Nanobody mutants against the BetR N-terminal domain

The target is a BetR N-terminal domain-containing transcription regulator from Nocardioidaceae: MLVGMNTFHAAAEAVAGEVRAEMARQRKTQAELATILGTTTATAGRRLDGSVPFDVVELCMVAGWLGTSPDRFTATLPTVAAS

The starting binder is a nanobody (VHH): QVQLVESGGGLVQPGGSLRLSCAASGFTLSDYDMSWVRQAPGEGFEWVSSILRAGIIFDGDSAKGRFTTSRDDAKNTLYLQMSNLQPEDTGVYYCATLRGDDEDSGSSSWGQGTQVTVSS

This is the structural model for those sequences.
């Protein structure tokens, strides 16, 4: 098992941080993210603050919206992407 | 047993069309937001299109104007109609659950995928 509870939370926070950084570069808002994901701002907020991880499909949607690939947001995750 | 099975892939020439199907079993498809995702050889996953439980459809840039997502609730089946296919559309196409009643579950169900190859 390469992922424990502390590693899982750190990975979720790292991915959320990369998404927030890219949104900031493009001047995108949490409300716009909620719209793209087809959900509420509260649900989008839990993704952005890292308390609930983006799932793979959600991350693909975010990448498409921001004009990049989901790998951009997971590039700093040495073990989670491999498993 | 939740299961998603994609079909309808194949080899087509550039400019061609295909219709992909995703048959769901073990759950009611219309209770979930659903997505099509693809992966080209040696690349990461790319979001193609989603359909929400209420029927609202979101398309990624690769799908706009060329691909149409639909759902047949009576057959519990999701469809992706692809037209004007180009070599860049080559890859394995998966259907996957996006979110259901528990929007924070953190998991999605994926099919095994169906290969689409666009080659002259």
């Amino acid at each position: 098992m390469l992922v424990g509870m502390n590693t899982f939370h750190a990975a979720a926070e790292a991915v959320a941080g990369e998404v927030r950084a890219e949104m900031a570069r493009q001047r995108k808002t949490q409300a716009e993210l909620a719209t793209i994901l087809g959900t509420t701002t509260a649900t989008a907020g839990r993704r952005l603050d890292g308390s609930v991880p983006f799932d793979v499909v959600e991350l693909c949607m975010v990448a498409g919206w921001l004009g990049t690939s989901p790998d951009r947001f997971t590039a700093t995750l040495p073990t989670v992407a491999a498993s | 047993q939740v299961q998603l099975v994609e079909s309808g892939g194949g080899l087509v020439q550039p400019g061609g069309s295909l219709r992909l199907s995703c048959a769901a079993s073990g759950f009611t498809l219309s209770d979930y937001d659903m997505s099509w995702v693809r992966q080209a050889p040696g690349e990461g996953f790319e979001w193609v299109s989603s359909i929400l439980r209420a029927g609202i459809i979101f398309d990624g840039d690769s799908a706009k104007g060329r691909f149409t997502t639909s759902r047949d609730d009576a057959k519990n089946t999701l469809y992706l109609q692809m037209s004007n296919l180009q070599p860049e559309d080559t890859g394995v196409y998966y259907c996957a659950t996006l979110r259901g009643d528990d929007e924070d579950s953190g998991s999605s169900s994926w099919g095994q995928g169906t290969q689409v190859t666009v080659s002259s």

Numbering runs sequentially along each chain, without an antibody scheme. The site includes a target loop at G38 and T39, the basic R46 and R47, the acidic D55 and E58, and a nonpolar helical face at V56, V57, C60 and M61. The binder's CDR2 starts beside the loop, its CDR3 reaches the charged residues, and its framework W47 and W110 cover the nonpolar face. All structures and binding effects here are computed estimates, untested by experiment.

The first mutant is L29→I + G100→R, and its predicted binding is diminished. Neither position, in CDR1 and CDR3 respectively, holds a steady contact before or after. Binder R99 loses its hydrogen bonds to the backbone of target L37 and G38 and sits near the like-charged R47, which may explain the loss. The starting design stays the running best.

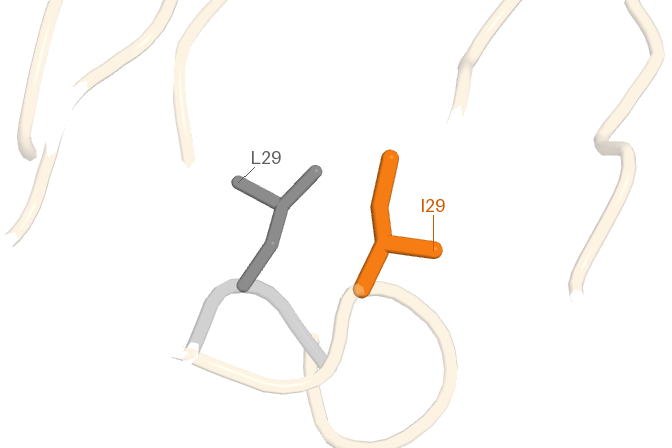
L29→I with no target residue near enough to draw; close-ups show old side chains in gray, new ones in orange and target residues in blue. Here and below, any dashes link polar atoms that lie close in one sampled model; the text goes by what most predictions agree on, which may be fewer bonds.

With D33→I + G100→R + G106→A, the binder is expected to bind far more avidly. The pose shifts, and R100 now hydrogen-bonds to the backbone of target L37 and G38, packs on T39 and forms a salt bridge with E58, despite the nearby R47. A106 rests on target D55, which glycine only grazed, and I33 in CDR1 brushes the loop. Since R100 made no steady contact in the previous mutant, its value seems to depend on its companions. This becomes the running best.

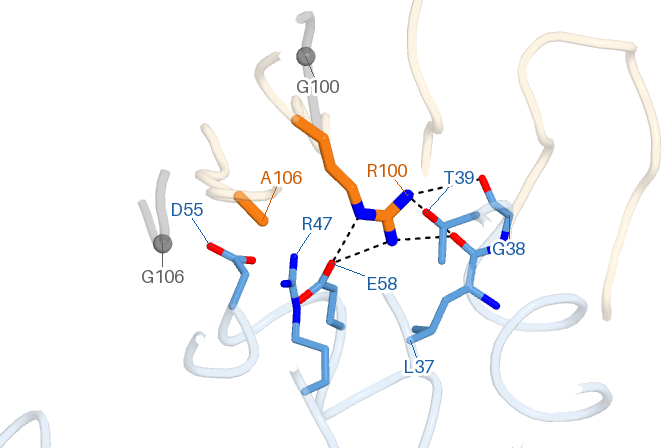
G100→R and G106→A with target L37, G38, T39, R47, D55 and E58.

For F58→I + S108→N, predicted affinity falls sharply. In CDR2, the smaller I58 keeps target I36 but loses T35. In CDR3, S108 hydrogen-bonds to target D55 through both side chain and backbone, whereas asparagine loses the backbone bond. Binder D104 also lets go of target T43, so the CDR3 may be less well seated.

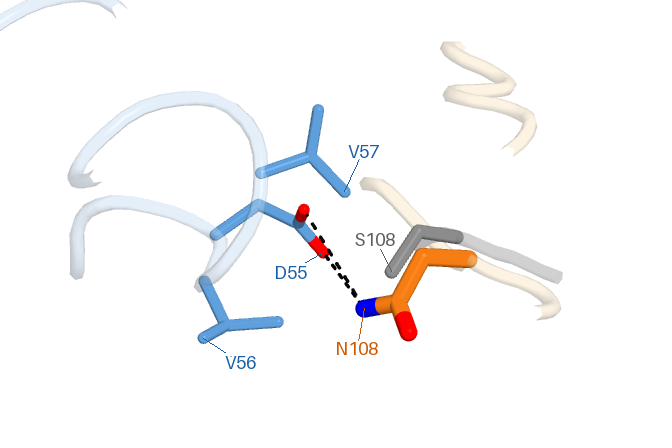
S108→N with target D55, V56 and V57.

S107→N + S108→Y produces much looser modeled binding than the running best. No reliable pose emerges, so new contacts cannot be read. Tyrosine may be too bulky where S108 fits against target D55 and V57.

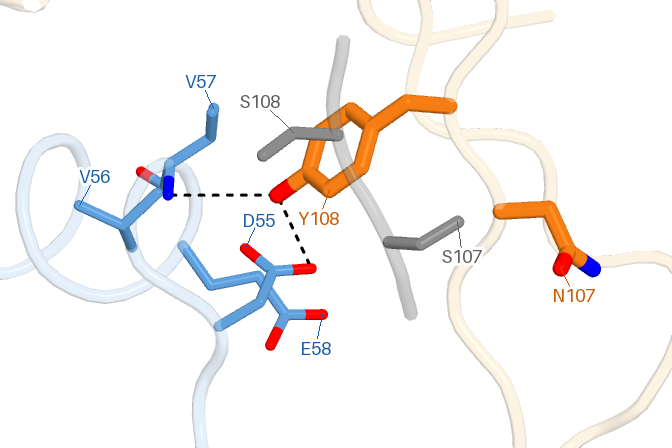
S107→N and S108→Y with target D55, V56, V57 and E58.

In this binder, I33→T + F58→W + L98→T + S105→A greatly reduces predicted binding. T98 in CDR3 gains a hydrogen bond to target D55 but gives up leucine's nonpolar contact with V57. T33 meets target M61, W58 keeps phenylalanine's contacts, and A105 touches nothing steadily. Binder R100 and D104 lose their bonds to target L37 and T43, which the new bond apparently cannot repay.

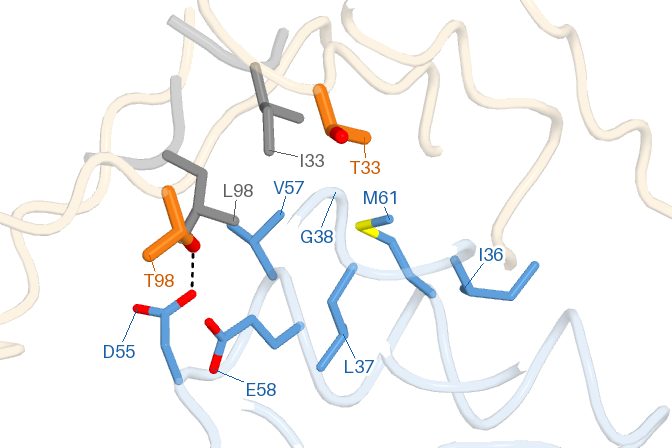
I33→T and L98→T with target L37, G38, D55, V57, E58 and M61.

The prediction for S35→P + L52→I + R100→M + D104→L is much weaker binding. M100 still lies against target T39 and E58 but lacks arginine's hydrogen bonds and charge. L104 forfeits aspartate's salt bridge to target R46 and bonds to T43 and R47. These polar losses probably outweigh the packing P35 gains on target V57 and M61, and I52 also loosens from G38.

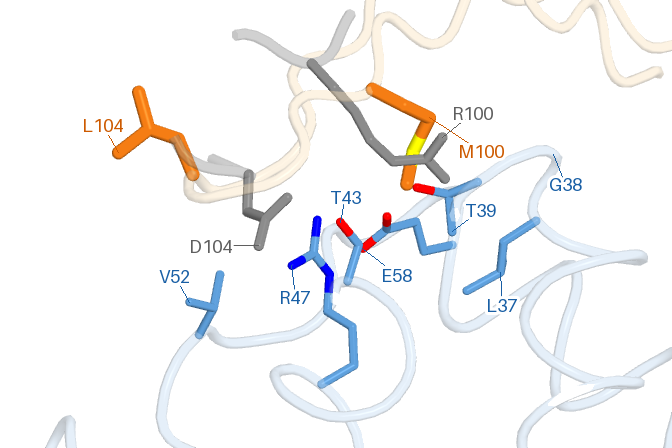
R100→M and D104→L with target L37, G38, T39, T43, R47 and E58.

Next is I33→L + F58→I + S107→R, which diminishes predicted binding. L33 moves from the target loop to M61, I58 again loses T35, and R107 merely grazes D55, with no salt bridge. Binder D104 loses its hydrogen bonds to target T43 and R47, so part of the cost may be indirect.

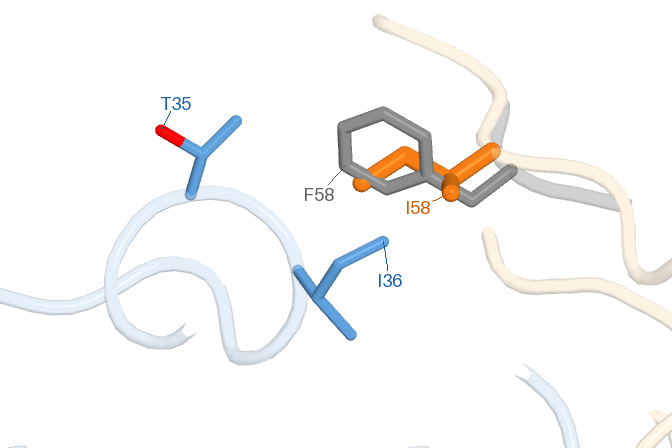
F58→I with target T35 and I36.

With L52→Y + S105→H, the models suggest the binder holds the target more avidly. In CDR2, leucine reached only target G38, while tyrosine also packs on I36 and M61 and hydrogen-bonds to the I36 backbone. A polar-tipped ring plausibly suits this mix of nonpolar surface and exposed backbone. H105 firms up serine's faint contact with target V52. Both mutations enter the running best.

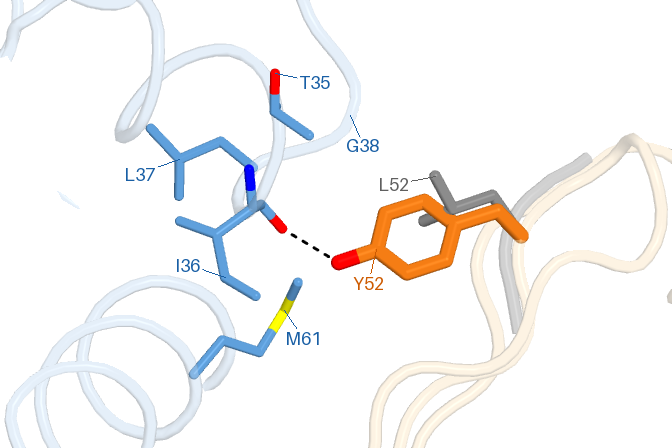
L52→Y with target T35, I36, L37, G38 and M61.

For L98→I + D104→F + A106→D, computed affinity drops steeply. F104 lies against target R46 without aspartate's salt bridge or hydrogen bonds. D106 pairs with target R47 but brings negative charge close to E58, a likely penalty. I98 trades target D55 for V57, and binder S108 loses its backbone bond to D55.

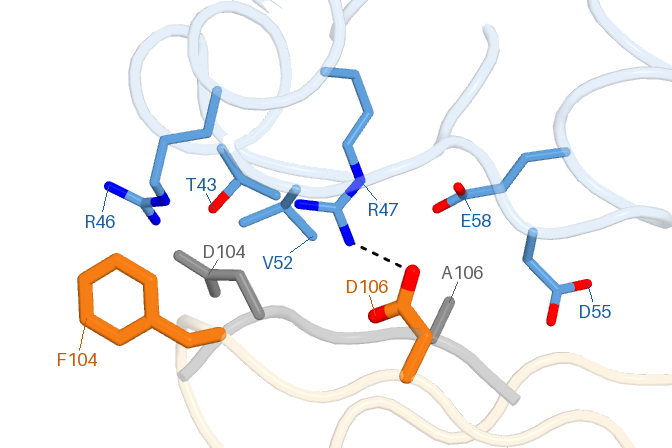
D104→F and A106→D with target T43, R46, R47, V52, D55 and E58.

A96→I + S108→D gives far looser predicted binding. I96, at the base of CDR3, packs more fully on target V57. However, D108 replaces serine's hydrogen bonds to target D55 with a like charge, and repulsion probably dominates.

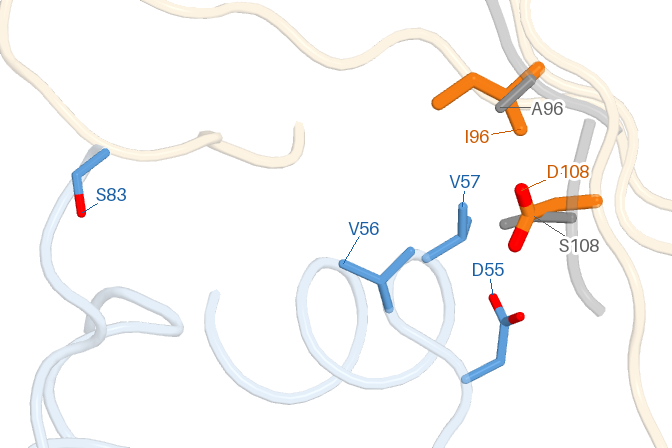
A96→I and S108→D with target D55, V56 and V57.

S50→Y + Y52→F + L98→I + S108→I strongly reduces expected binding and leaves no dependable pose. The mutations remove the hydroxyls that bond to target I36 and D55 and put a large ring at CDR2 position 50, beside target M61. Their effects cannot be separated.

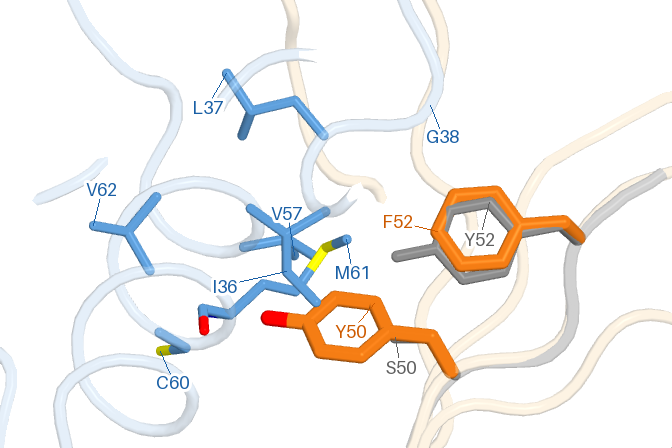
S50→Y and Y52→F, overlaid on the running best's pose, with target I36, G38, V57, C60 and M61.

For A106→W + S108→L, the computed call is greatly weakened binding. The model again settles on no trustworthy pose. Both small residues lie against target D55, where bulky nonpolar replacements may crowd an acid they offer little to.

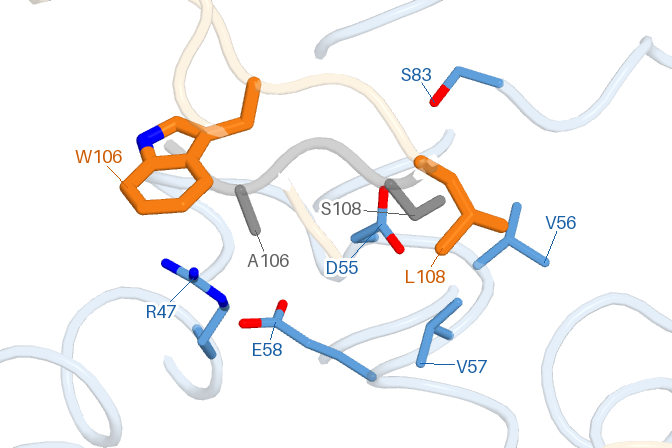
A106→W and S108→L, overlaid on the running best's pose, with target R47, D55, V57 and E58.

The mutant S50→T + R100→L + D104→L + S108→G has heavily diminished predicted binding. T50 packs on target M61, but the pose shifts, neither leucine finds a steady partner, and G108 only skims target D55. Stripping CDR3 of its polar anchors is the likely cause.

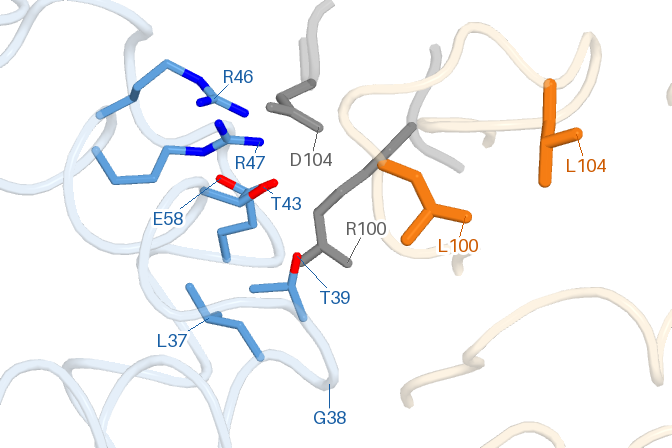
R100→L and D104→L with target L37, G38, T39, T43, R46, R47 and E58.

With I33→D + A106→G, the binder is predicted to bind much less avidly. These reversions keep R100 but lose alanine's packing on target D55 and E58, and binder L98 slides off the same acids. D33 only brushes target G38. At least one of I33 and A106 therefore matters, perhaps by holding the CDR3 in place.

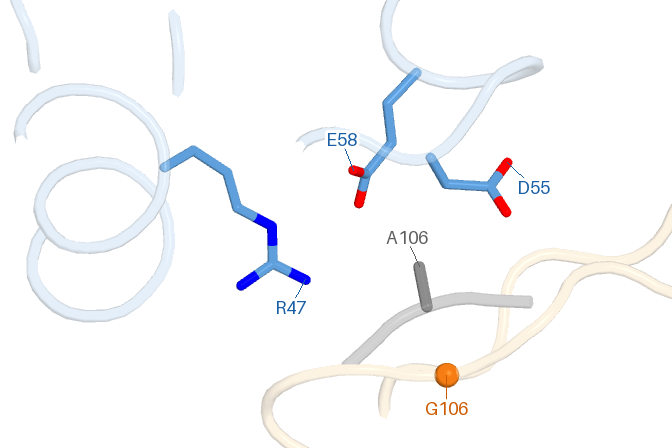
A106→G with target R47, D55 and E58.

For S30→K + I56→R + F58→Q + D102→R, predicted affinity rises. R56 in CDR2 hydrogen-bonds to the backbone of target T35, where isoleucine had no steady contact. Q58 keeps target I36 but loses T35, so an aromatic ring is not essential here. K30 and R102, like their predecessors, make no steady contact. The new bond may explain the gain, though no mutant isolates it, and the whole set joins the running best.

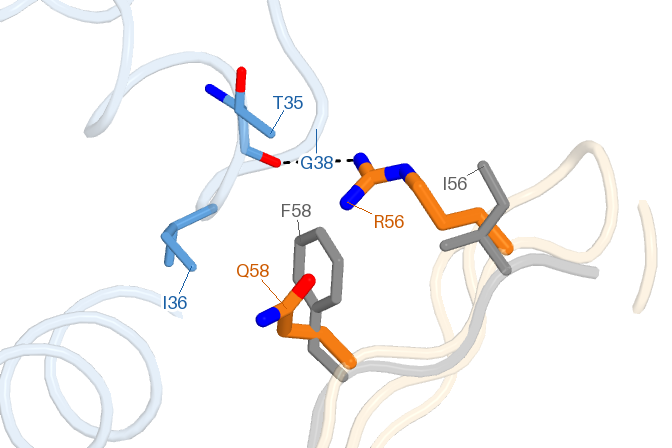
I56→R and F58→Q with target T35, I36 and G38.

S50→H + A96→S + A106→L yields much looser modeled binding, with no credible pose. Crowding is possible, since S50 and A106 are enlarged beside target M61 and D55, while S96 adds polarity near V57.

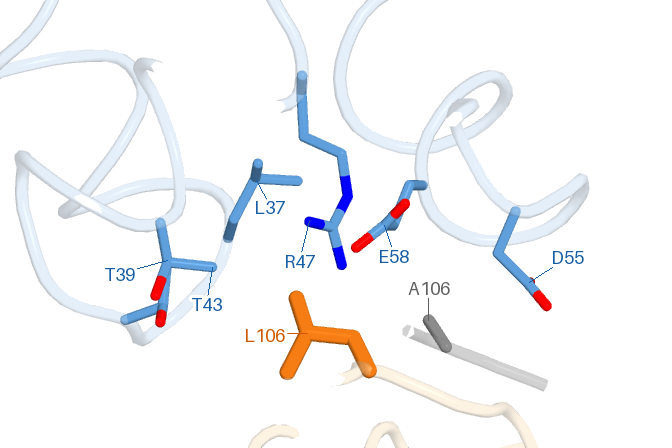
A106→L with target T39, T43, R47, D55 and E58.

S50→N + R100→E + S107→Y markedly reduces predicted binding. Glutamate at position 100 cannot donate arginine's hydrogen bonds, shares the charge of target E58, and keeps no steady contact. N50 packs on target M61 and Y107 drifts from D55. The pose shifts, and binder Y52 loses its bond to target I36.

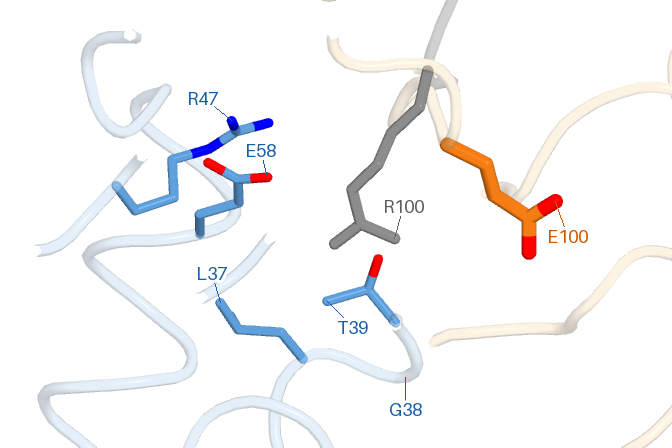
R100→E with target L37, G38, T39, R47 and E58.

The call for S50→R + S107→D is far weaker predicted binding, without a well-defined pose. A long charged side chain beside target M61 and an acid beside D55 are both plausible causes.

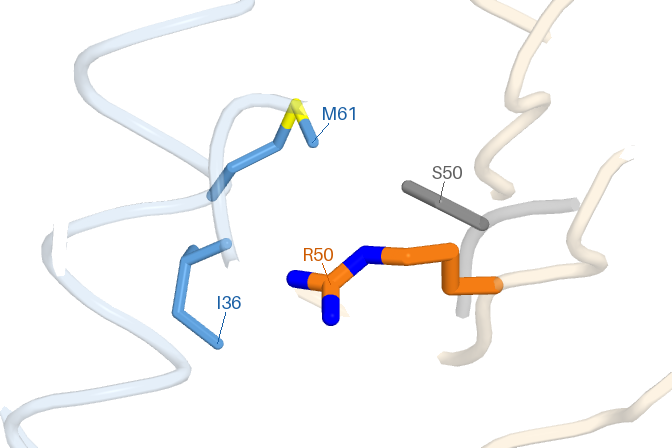
S50→R with target I36 and M61.

The best design overall, predicted to bind far better than the start and with a confidently modeled interface, carries S30→K + D33→I + L52→Y + I56→R + F58→Q + G100→R + D102→R + S105→H + G106→A: QVQLVESGGGLVQPGGSLRLSCAASGFTLKDYIMSWVRQAPGEGFEWVSSIYRAGRIQDGDSAKGRFTTSRDDAKNTLYLQMSNLQPEDTGVYYCATLRRDREDHASSSWGQGTQVTVSS

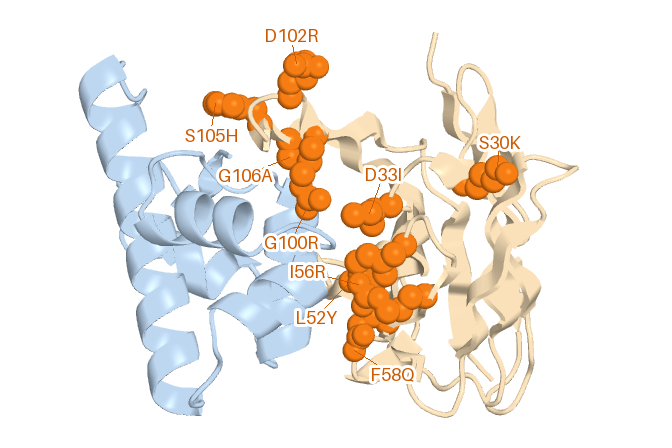
The final complex, with the target pale blue, the binder pale orange and side chains that differ from the start as orange spheres.

The predictions favor a CDR3 with matched polar anchors: arginine at 100 for target E58 and the loop backbone, aspartate at 104 for target T43, R46 and R47, and serine at 108 for target D55. They favor alanine at 106, leucine at 98 and isoleucine at 33 around these anchors. In CDR2, tyrosine at 52 and arginine at 56 supply bonds to the target backbone at I36 and T35, while framework F45, W47 and W110 cover the nonpolar helix. They disfavor nonpolar replacements for the anchors, acids near target D55 and E58, and larger residues at binder positions 50, 106 and 108. Because every mutant combines mutations, each single-position preference remains an inference.